Interviewer: The target is a phage N-6-adenine-methyltransferase: MNTRFEKSVRSSDEWYTPKEVLKALGRFDLDPCAPIRPLWPTAEVMYDRNMDGLSLKWEGRVWLNPPYSRPLIEQFVRKLAEHGNGIALLFNRCDSKMFQDVIFEKATGMKFLRHRIRFYRPDGTRGDSPGCGSILIAFGVENAEVLKNCSIEGKYVQLN

The starting nanobody, numbered sequentially along its chain, is: QVQLVESGGGLVQPGGSLRLSCAASGSDYIILQSGWYRQAPGKQRELVAHITSGGTIYYADSVKGRFTISRDNAKNTVYLQMNSLKPEDTAVYYCNEYVRRKGSGWYDVSGWQESWGQGTQVTVSS

Backbone model:
Amino acid sequence: MNTRFEKSVRSSDEWYTPKEVLKALGRFDLDPCAPIRPLWPTAEVMYDRNMDGLSLKWEGRVWLNPPYSRPLIEQFVRKLAEHGNGIALLFNRCDSKMFQDVIFEKATGMKFLRHRIRFYRPDGTRGDSPGCGSILIAFGVENAEVLKNCSIEGKYVQLN
Amino acid sequence: QVQLVESGGGLVQPGGSLRLSCAASGSDYIILQSGWYRQAPGKQRELVAHITSGGTIYYADSVKGRFTISRDNAKNTVYLQMNSLKPEDTAVYYCNEYVRRKGSGWYDVSGWQESWGQGTQVTVSS
Repeated sequence: MNTRFEKSVRSSDEWYTPKEVLKALGRFDLDPCAPIRPLWPTAEVMYDRNMDGLSLKWEGRVWLNPPYSRPLIEQFVRKLAEHGNGIALLFNRCDSKMFQDVIFEKATGMKFLRHRIRFYRPDGTRGDSPGCGSILIAFGVENAEVLKNCSIEGKYVQLN
Repeated sequence: QVQLVESGGGLVQPGGSLRLSCAASGSDYIILQSGWYRQAPGKQRELVAHITSGGTIYYADSVKGRFTISRDNAKNTVYLQMNSLKPEDTAVYYCNEYVRRKGSGWYDVSGWQESWGQGTQVTVSS
């Protein structure tokens, strides 16, 4: 076992979307922002940060939990909007240019989650509640329908 | 359990070529992603090339244009064709695959597995 590789991959700041959230939304074909060593599959095809998911071809139904660094977060969201088929998970911070110029213009619908998501730590233990809530954002009519009908509690808002 | 066996390594002169193979064997699994990593002495293991089940390919900048990854689904085998080899390509090459057990649910962690081969040495020297 290569402990240097494992230590560098297990950087302590990564937080993982609960598999229950993914299960409630259904099967995804691509995660272009997957963790380097995922605790569970987020999608059938997973691009991690070593692969530069922005430069690669996106196909199928996309799950997007983008990095919260500029300009990357906006670039990933713009590519998802251009792709037109997927669901993004973002924090409830709608004052950004990304929300005003991309999400409100291009998303089919969104769901403001009732409860804050408790993300998982790299060791598989569940973390504390974050300081803000989350929004699921759908691109494409089928993904919007999933947000309306899924078991995740929240308020759905139709956009485009 | 999935077992990965690399072959095709060896000693080659600069400018030469080698073809690495990674054969997957074991219980009923679906291979989601296949890739090649390499580790030179005293360095961290680094991603060389990656191919998804859908055929999307990534190459590290240091090998782009010289290496080609491909997959034979009938043989459950992933290849790395290495051309125009340089001394800096000297390393142990490891194949890596993410697999899911057939019949498991998509988010069933017990069916998910990351597997590594034991490695094959590639040495490029004059």

Designer: All structures and outcomes here are computed by a structural model, so they are plausible but unmeasured.

Interviewer: The first trial changes the binder by Gly54Leu and Tyr58Trp in CDR2, and Gly105Phe in CDR3. What happens?

Designer: Together they are predicted to improve binding, and this becomes the template, the best design so far, on which further changes are made. Leu54 reaches target Val45, where glycine has no lasting contact. Tyr58 lies against target Asn50 and Met51, whereas Trp58 covers Met51 and Leu56 and hydrogen-bonds to the Met51 backbone. Position 105 makes no stable contact either way.

The binder also shifts. Its Thr56 gains a hydrogen bond to target Tyr47, while its Trp106, Tyr107 and Val109 lose target Glu44, Leu22 and Lys19, respectively. Better cover of hydrophobic surface may outweigh those losses, though no single change can take the credit.

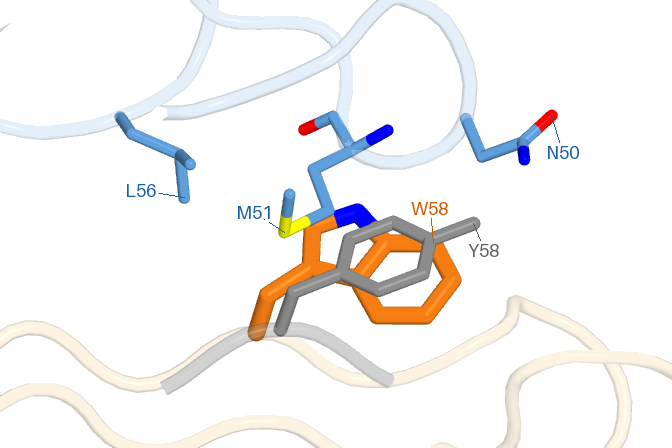
Tyr58Trp, with the old side chain in gray, the new one in orange, and target Asn50, Met51 and Leu56 in blue. In every panel, a dashed line is a polar contact in that particular model; the description keeps to bonds found in a majority of the models.

Interviewer: What about Arg100Lys in CDR3?

Designer: It is predicted to impair binding, so arginine stays. Arg100 forms a salt bridge with target Glu44, which lysine only grazes. The charge is the same, suggesting that the reach and broad guanidinium group of arginine matter here.

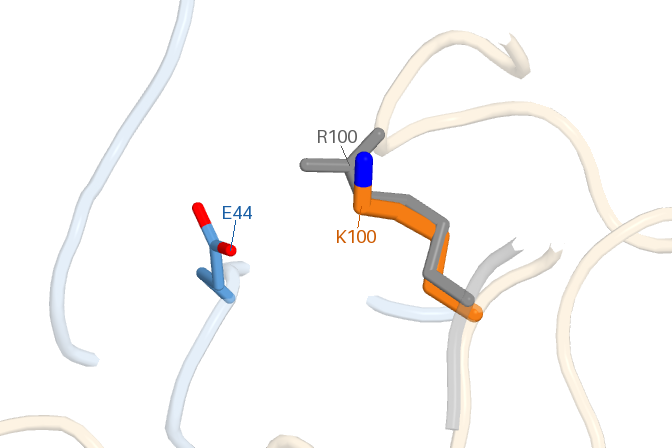
Arg100Lys beside target Glu44.

Interviewer: How do Trp106Asn and Trp112Lys, both in CDR3, fare?

Designer: The pair is predicted to impair binding severely and is dropped. In the template, Trp106 rests on target Leu22, Gly26, Arg27 and Thr42, and Trp112 on target Pro41, Glu44 and Met46. The variant cannot be placed reliably. Polar side chains probably cannot replace the broad surfaces of both rings, but either change could dominate.

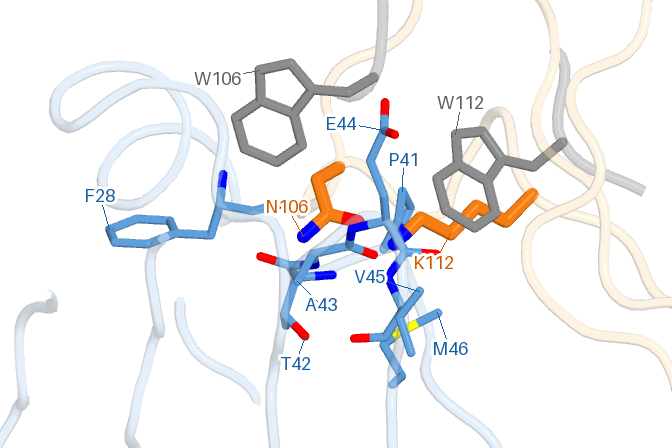
Trp106Asn and Trp112Lys overlaid on the template's pose, near target Pro41, Thr42, Glu44 and Met46.

Interviewer: And Trp58Lys with Trp106Pro and Trp112Thr?

Designer: These are also predicted to impair binding greatly, and the template stands. The same CDR3 rings go, along with the one covering target Met51 and Leu56, and no dependable binding position emerges. Lost aromatic packing is a likely cause, and proline may also distort the loop.

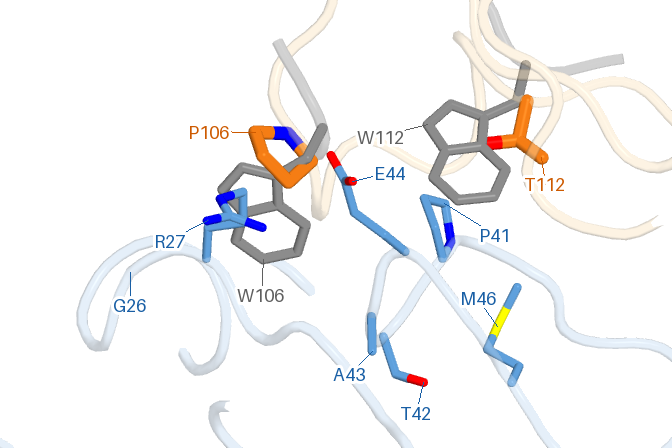
Trp106Pro and Trp112Thr overlaid on the template's pose, near target Gly26, Arg27, Pro41 and Met46.

Interviewer: What does Ser53Leu do in CDR2?

Designer: The change is predicted to impair binding and is not kept. Serine brushes target Val45, while leucine merely brushes target Glu44, and binder Thr56 loses its hydrogen bond to target Tyr47. The added bulk seems to find no hydrophobic partner and may disturb the neighbouring part of the loop.

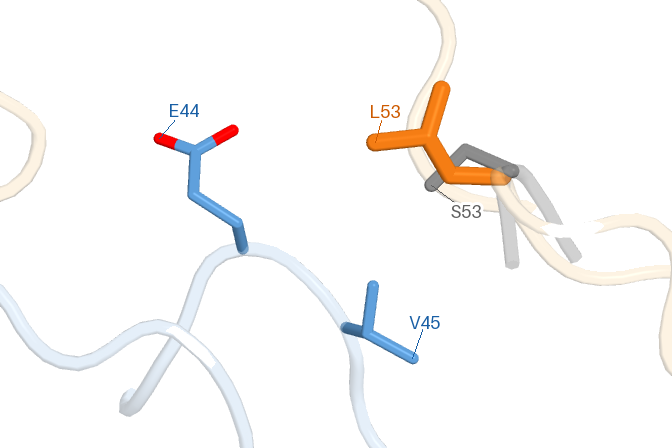
Ser53Leu near target Glu44 and Val45, with the old binder overlaid on the new pose.

Interviewer: In CDR1, what comes of Gln33Glu?

Designer: Predicted binding is about the same, so the template keeps glutamine. Both residues sit against target Val45 and hydrogen-bond to the backbone of target Met46. Glutamate adds a salt bridge to target Arg4, and binder Thr56 gains a hydrogen bond to the backbone of target Lys57. The cost of taking water away from a charged group may cancel those gains.

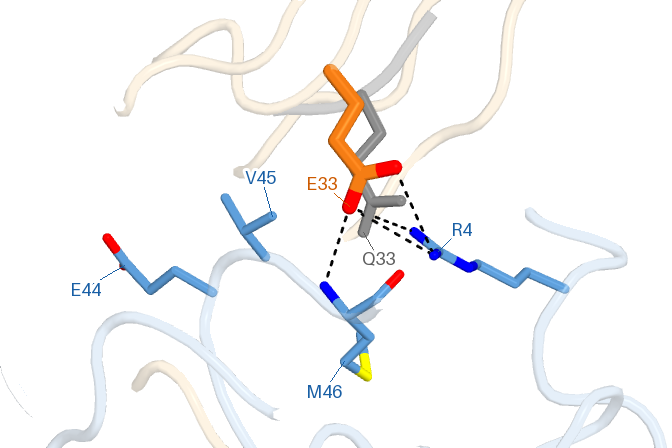
Gln33Glu with target Arg4, Glu44, Val45 and Met46.

Interviewer: Suppose Ser53Trp is combined with Trp106Tyr?

Designer: That is predicted to impair binding sharply, and neither is adopted. A large ring replaces the serine beside target Val45, and a smaller ring replaces the tryptophan on target Leu22, Gly26, Arg27 and Thr42. Crowding or reduced packing could be responsible, but the variant's placement is too uncertain to tell.

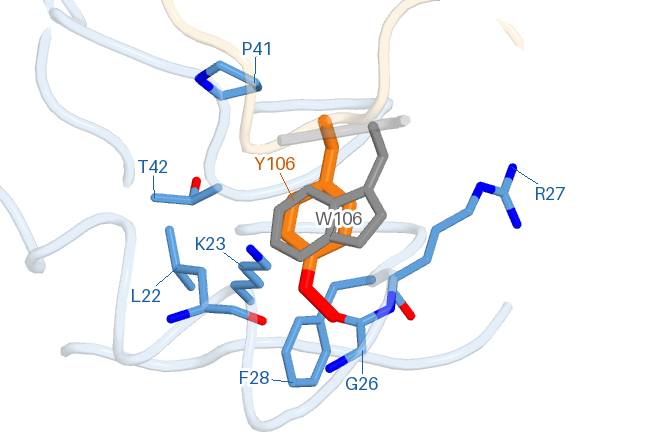
Trp106Tyr among target Leu22, Lys23, Gly26, Arg27 and Thr42.

Interviewer: What is the effect of His50Ser in CDR2?

Designer: Serine here is predicted to impair binding, so histidine remains. His50 leans on target Met51, and without it the binder has no clear position on the target. Serine is probably too short to supply that contact.

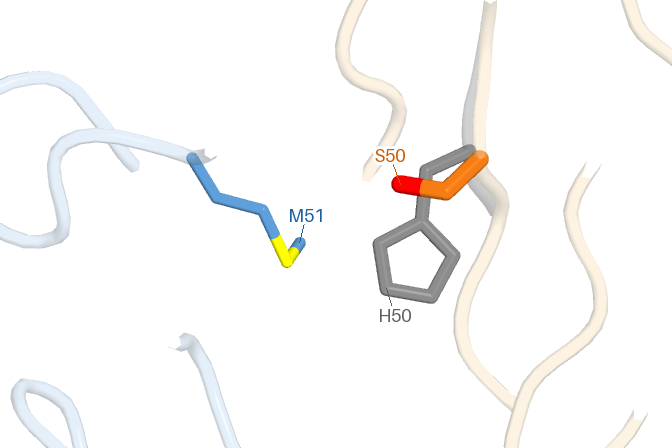
His50Ser beside target Met51.

Interviewer: And Thr52Ser, in the same loop?

Designer: This one is predicted to improve binding greatly, and it joins the template. Both threonine and serine contact target Val45, but with serine, binder Leu54 also reaches target Leu30. Removing a methyl group may let the loop settle more closely, although so modest a difference in contacts does not fully explain so large a gain.

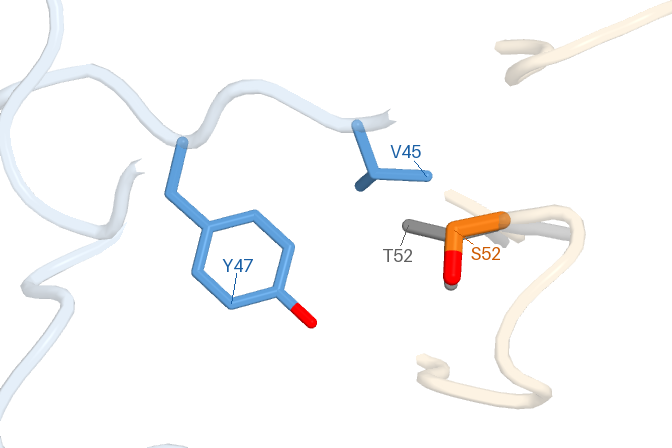
Thr52Ser with target Val45 and Tyr47.

Interviewer: How does a trial of Ser53Arg, Trp58Tyr and Trp112Tyr turn out?

Designer: It is predicted to impair binding heavily and is set aside. Arg53, like serine, hardly meets target Val45. Tyr58 still covers target Met51 and Leu56, but its hydrogen bond goes to the backbone of Asn50 instead of Met51. Tyr112 keeps target Pro41 and Met46 but loses Pro38, and binder Leu54 loses target Glu59. Several small losses may add up, so exchanging one aromatic residue for another need not be harmless.

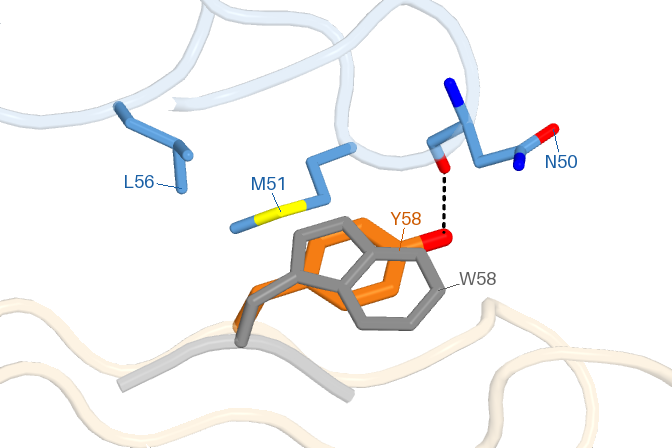
Trp58Tyr with target Asn50, Met51 and Leu56.

Interviewer: What follows from Tyr98Arg and Glu114Leu in CDR3?

Designer: They are predicted to improve binding, and both enter the template. Tyr98 only skims target Ile36 and Pro38, whereas Arg98 hydrogen-bonds to the backbone of target Glu44 and lies along Met46. Binder Gln33 also picks up packing against target Val45. Meanwhile, Leu114 gives up the glutamate's salt bridge to target Arg37 and finds no regular partner. Arginine, with its long stem and hydrogen-bonding tip, looks the likelier contributor, but neither change is tried alone.

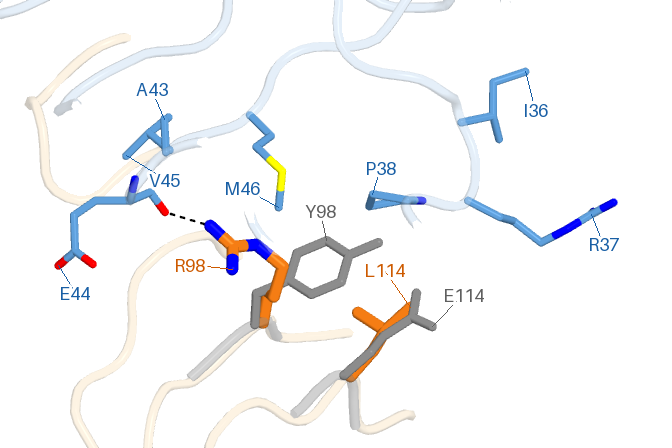
Tyr98Arg and Glu114Leu with target Ile36, Arg37, Pro38, Glu44 and Met46.

Interviewer: What about Leu32Tyr, Ser53Ile and Arg100Met, one in each CDR?

Designer: The combination is predicted to impair binding drastically and is discarded. In the template, Leu32 rests against target Glu44, Arg100 pairs with its charge, and Ser53 grazes target Val45. The variant has no trustworthy placement. Methionine cannot form the salt bridge, which may be part of the cause, alongside the added bulk at 32 and 53.

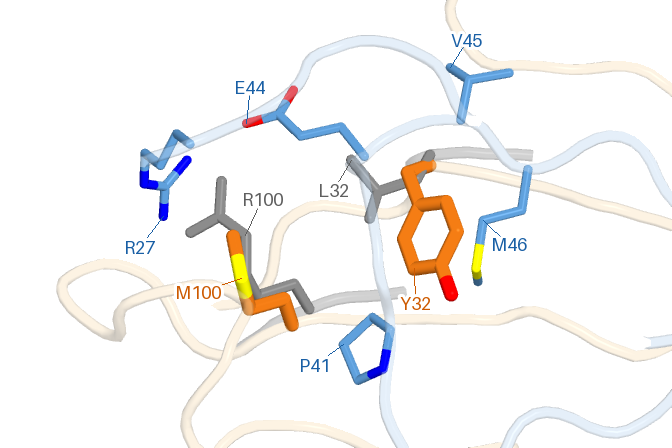
Leu32Tyr and Arg100Met near target Arg27, Glu44, Val45 and Met46.

Interviewer: Where do Ser53Asn and Tyr107Phe lead?

Designer: They are predicted to impair binding, leaving the template as it is. Binder position 53 still has only a glancing contact with target Val45, and either ring at 107 lies against target Lys23. The contacts do not explain this result.

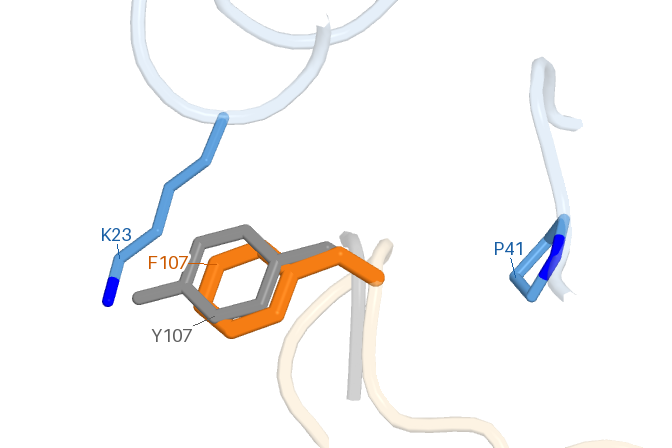
Tyr107Phe with target Lys23 and Pro41.

Interviewer: How does His50Phe compare with the template?

Designer: Phenylalanine is predicted to impair binding and is not retained. Both rings touch target Tyr47 and Met51, so no lost contact accounts for it. Since serine also does worse, the site may prefer the compact, polar ring of histidine.

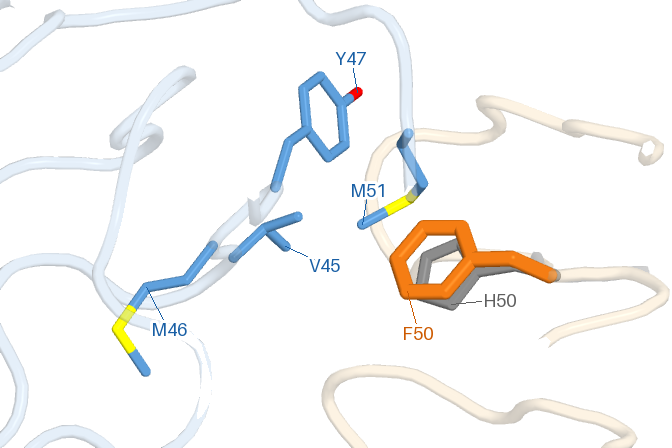
His50Phe near target Val45, Met46, Tyr47 and Met51.

Interviewer: What happens with Trp106Arg and Val109Thr in CDR3?

Designer: Binding is predicted to be essentially unchanged, and the template stays. Trp106 covers target Leu22, Lys23, Gly26 and Arg27, while arginine just brushes target Pro41. Val109 sits against target Trp40, while threonine only skims Leu39 and Trp40. However, the binder shifts, bringing its Phe105 onto target Arg27, Ala43 and Glu44. That neighbouring ring may compensate for the missing tryptophan.

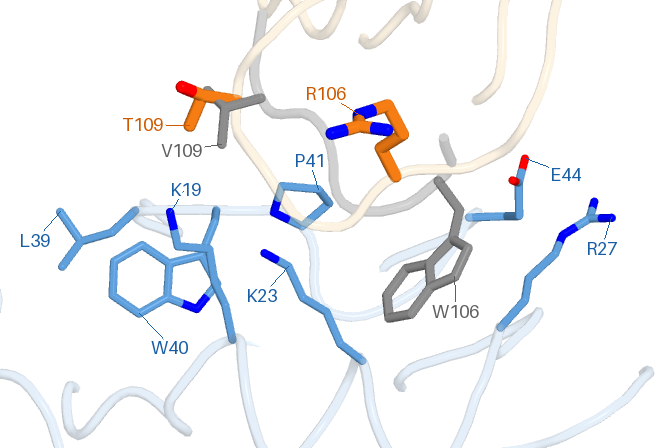
Trp106Arg and Val109Thr with target Lys23, Arg27, Leu39, Trp40 and Pro41.

Interviewer: And Gln33Thr, Arg98Val and Tyr107Arg together?

Designer: This set is predicted to impair binding severely and is not carried forward. In the template, Gln33 and Arg98 hydrogen-bond to the target backbone at Met46 and Glu44, respectively, and Tyr107 lies on target Lys23. No reliable arrangement emerges for the variant. Threonine may be too short, the valine side chain cannot hydrogen-bond, and arginine could be repelled by that lysine, but their shares cannot be separated.

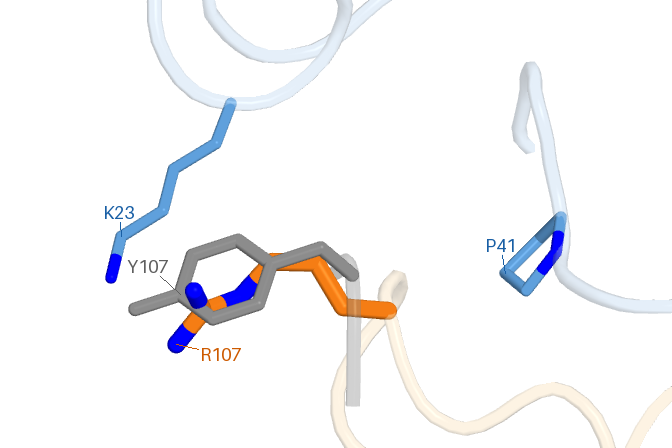
Tyr107Arg with target Lys23 and Pro41.

Interviewer: Which design is best overall?

Designer: The one carrying Thr52Ser, Gly54Leu, Tyr58Trp, Tyr98Arg, Gly105Phe and Glu114Leu. Together these are predicted to improve binding greatly over the start, with moderate confidence in the modelled interface. Its sequence is: QVQLVESGGGLVQPGGSLRLSCAASGSDYIILQSGWYRQAPGKQRELVAHISSLGTIWYADSVKGRFTISRDNAKNTVYLQMNSLKPEDTAVYYCNERVRRKGSFWYDVSGWQLSWGQGTQVTVSS

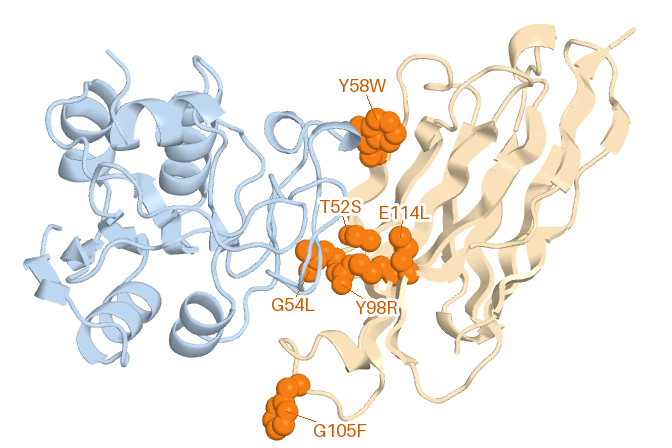
The whole final complex, with the target in pale blue, the binder in pale orange, and side chains that differ from the start as orange spheres.

Interviewer: So what does this target want from a binder?

Designer: The predictions favor a CDR2 that covers the hydrophobic surface formed by target Leu30, Val45, Tyr47, Met51 and Leu56. On the binder, that means histidine at 50, a small serine at 52, leucine at 54, a hydrogen-bonding threonine at 56 and tryptophan at 58. Of these, Ser52 and His50 are supported by single changes.

Along target Glu44 to Met46, they favor long polar side chains on the binder: glutamine or glutamate at 33 and arginine at 98 to bond with the backbone, and arginine at 100 for the salt bridge. CDR3 adds aromatic cover, with Trp112 on target Pro41, Tyr107 on target Lys23 and Trp106 around target Arg27, although binder Phe105 may be able to stand in for Trp106.

They argue against lysine at binder position 100, serine or phenylalanine at 50, and larger residues at 53, where only leucine is tried alone. Every variant that replaces Trp58 or Trp112 also fares far worse, though always with other changes. An extra salt bridge is not enough in itself, and predicted binding here seems to depend more on a close fit.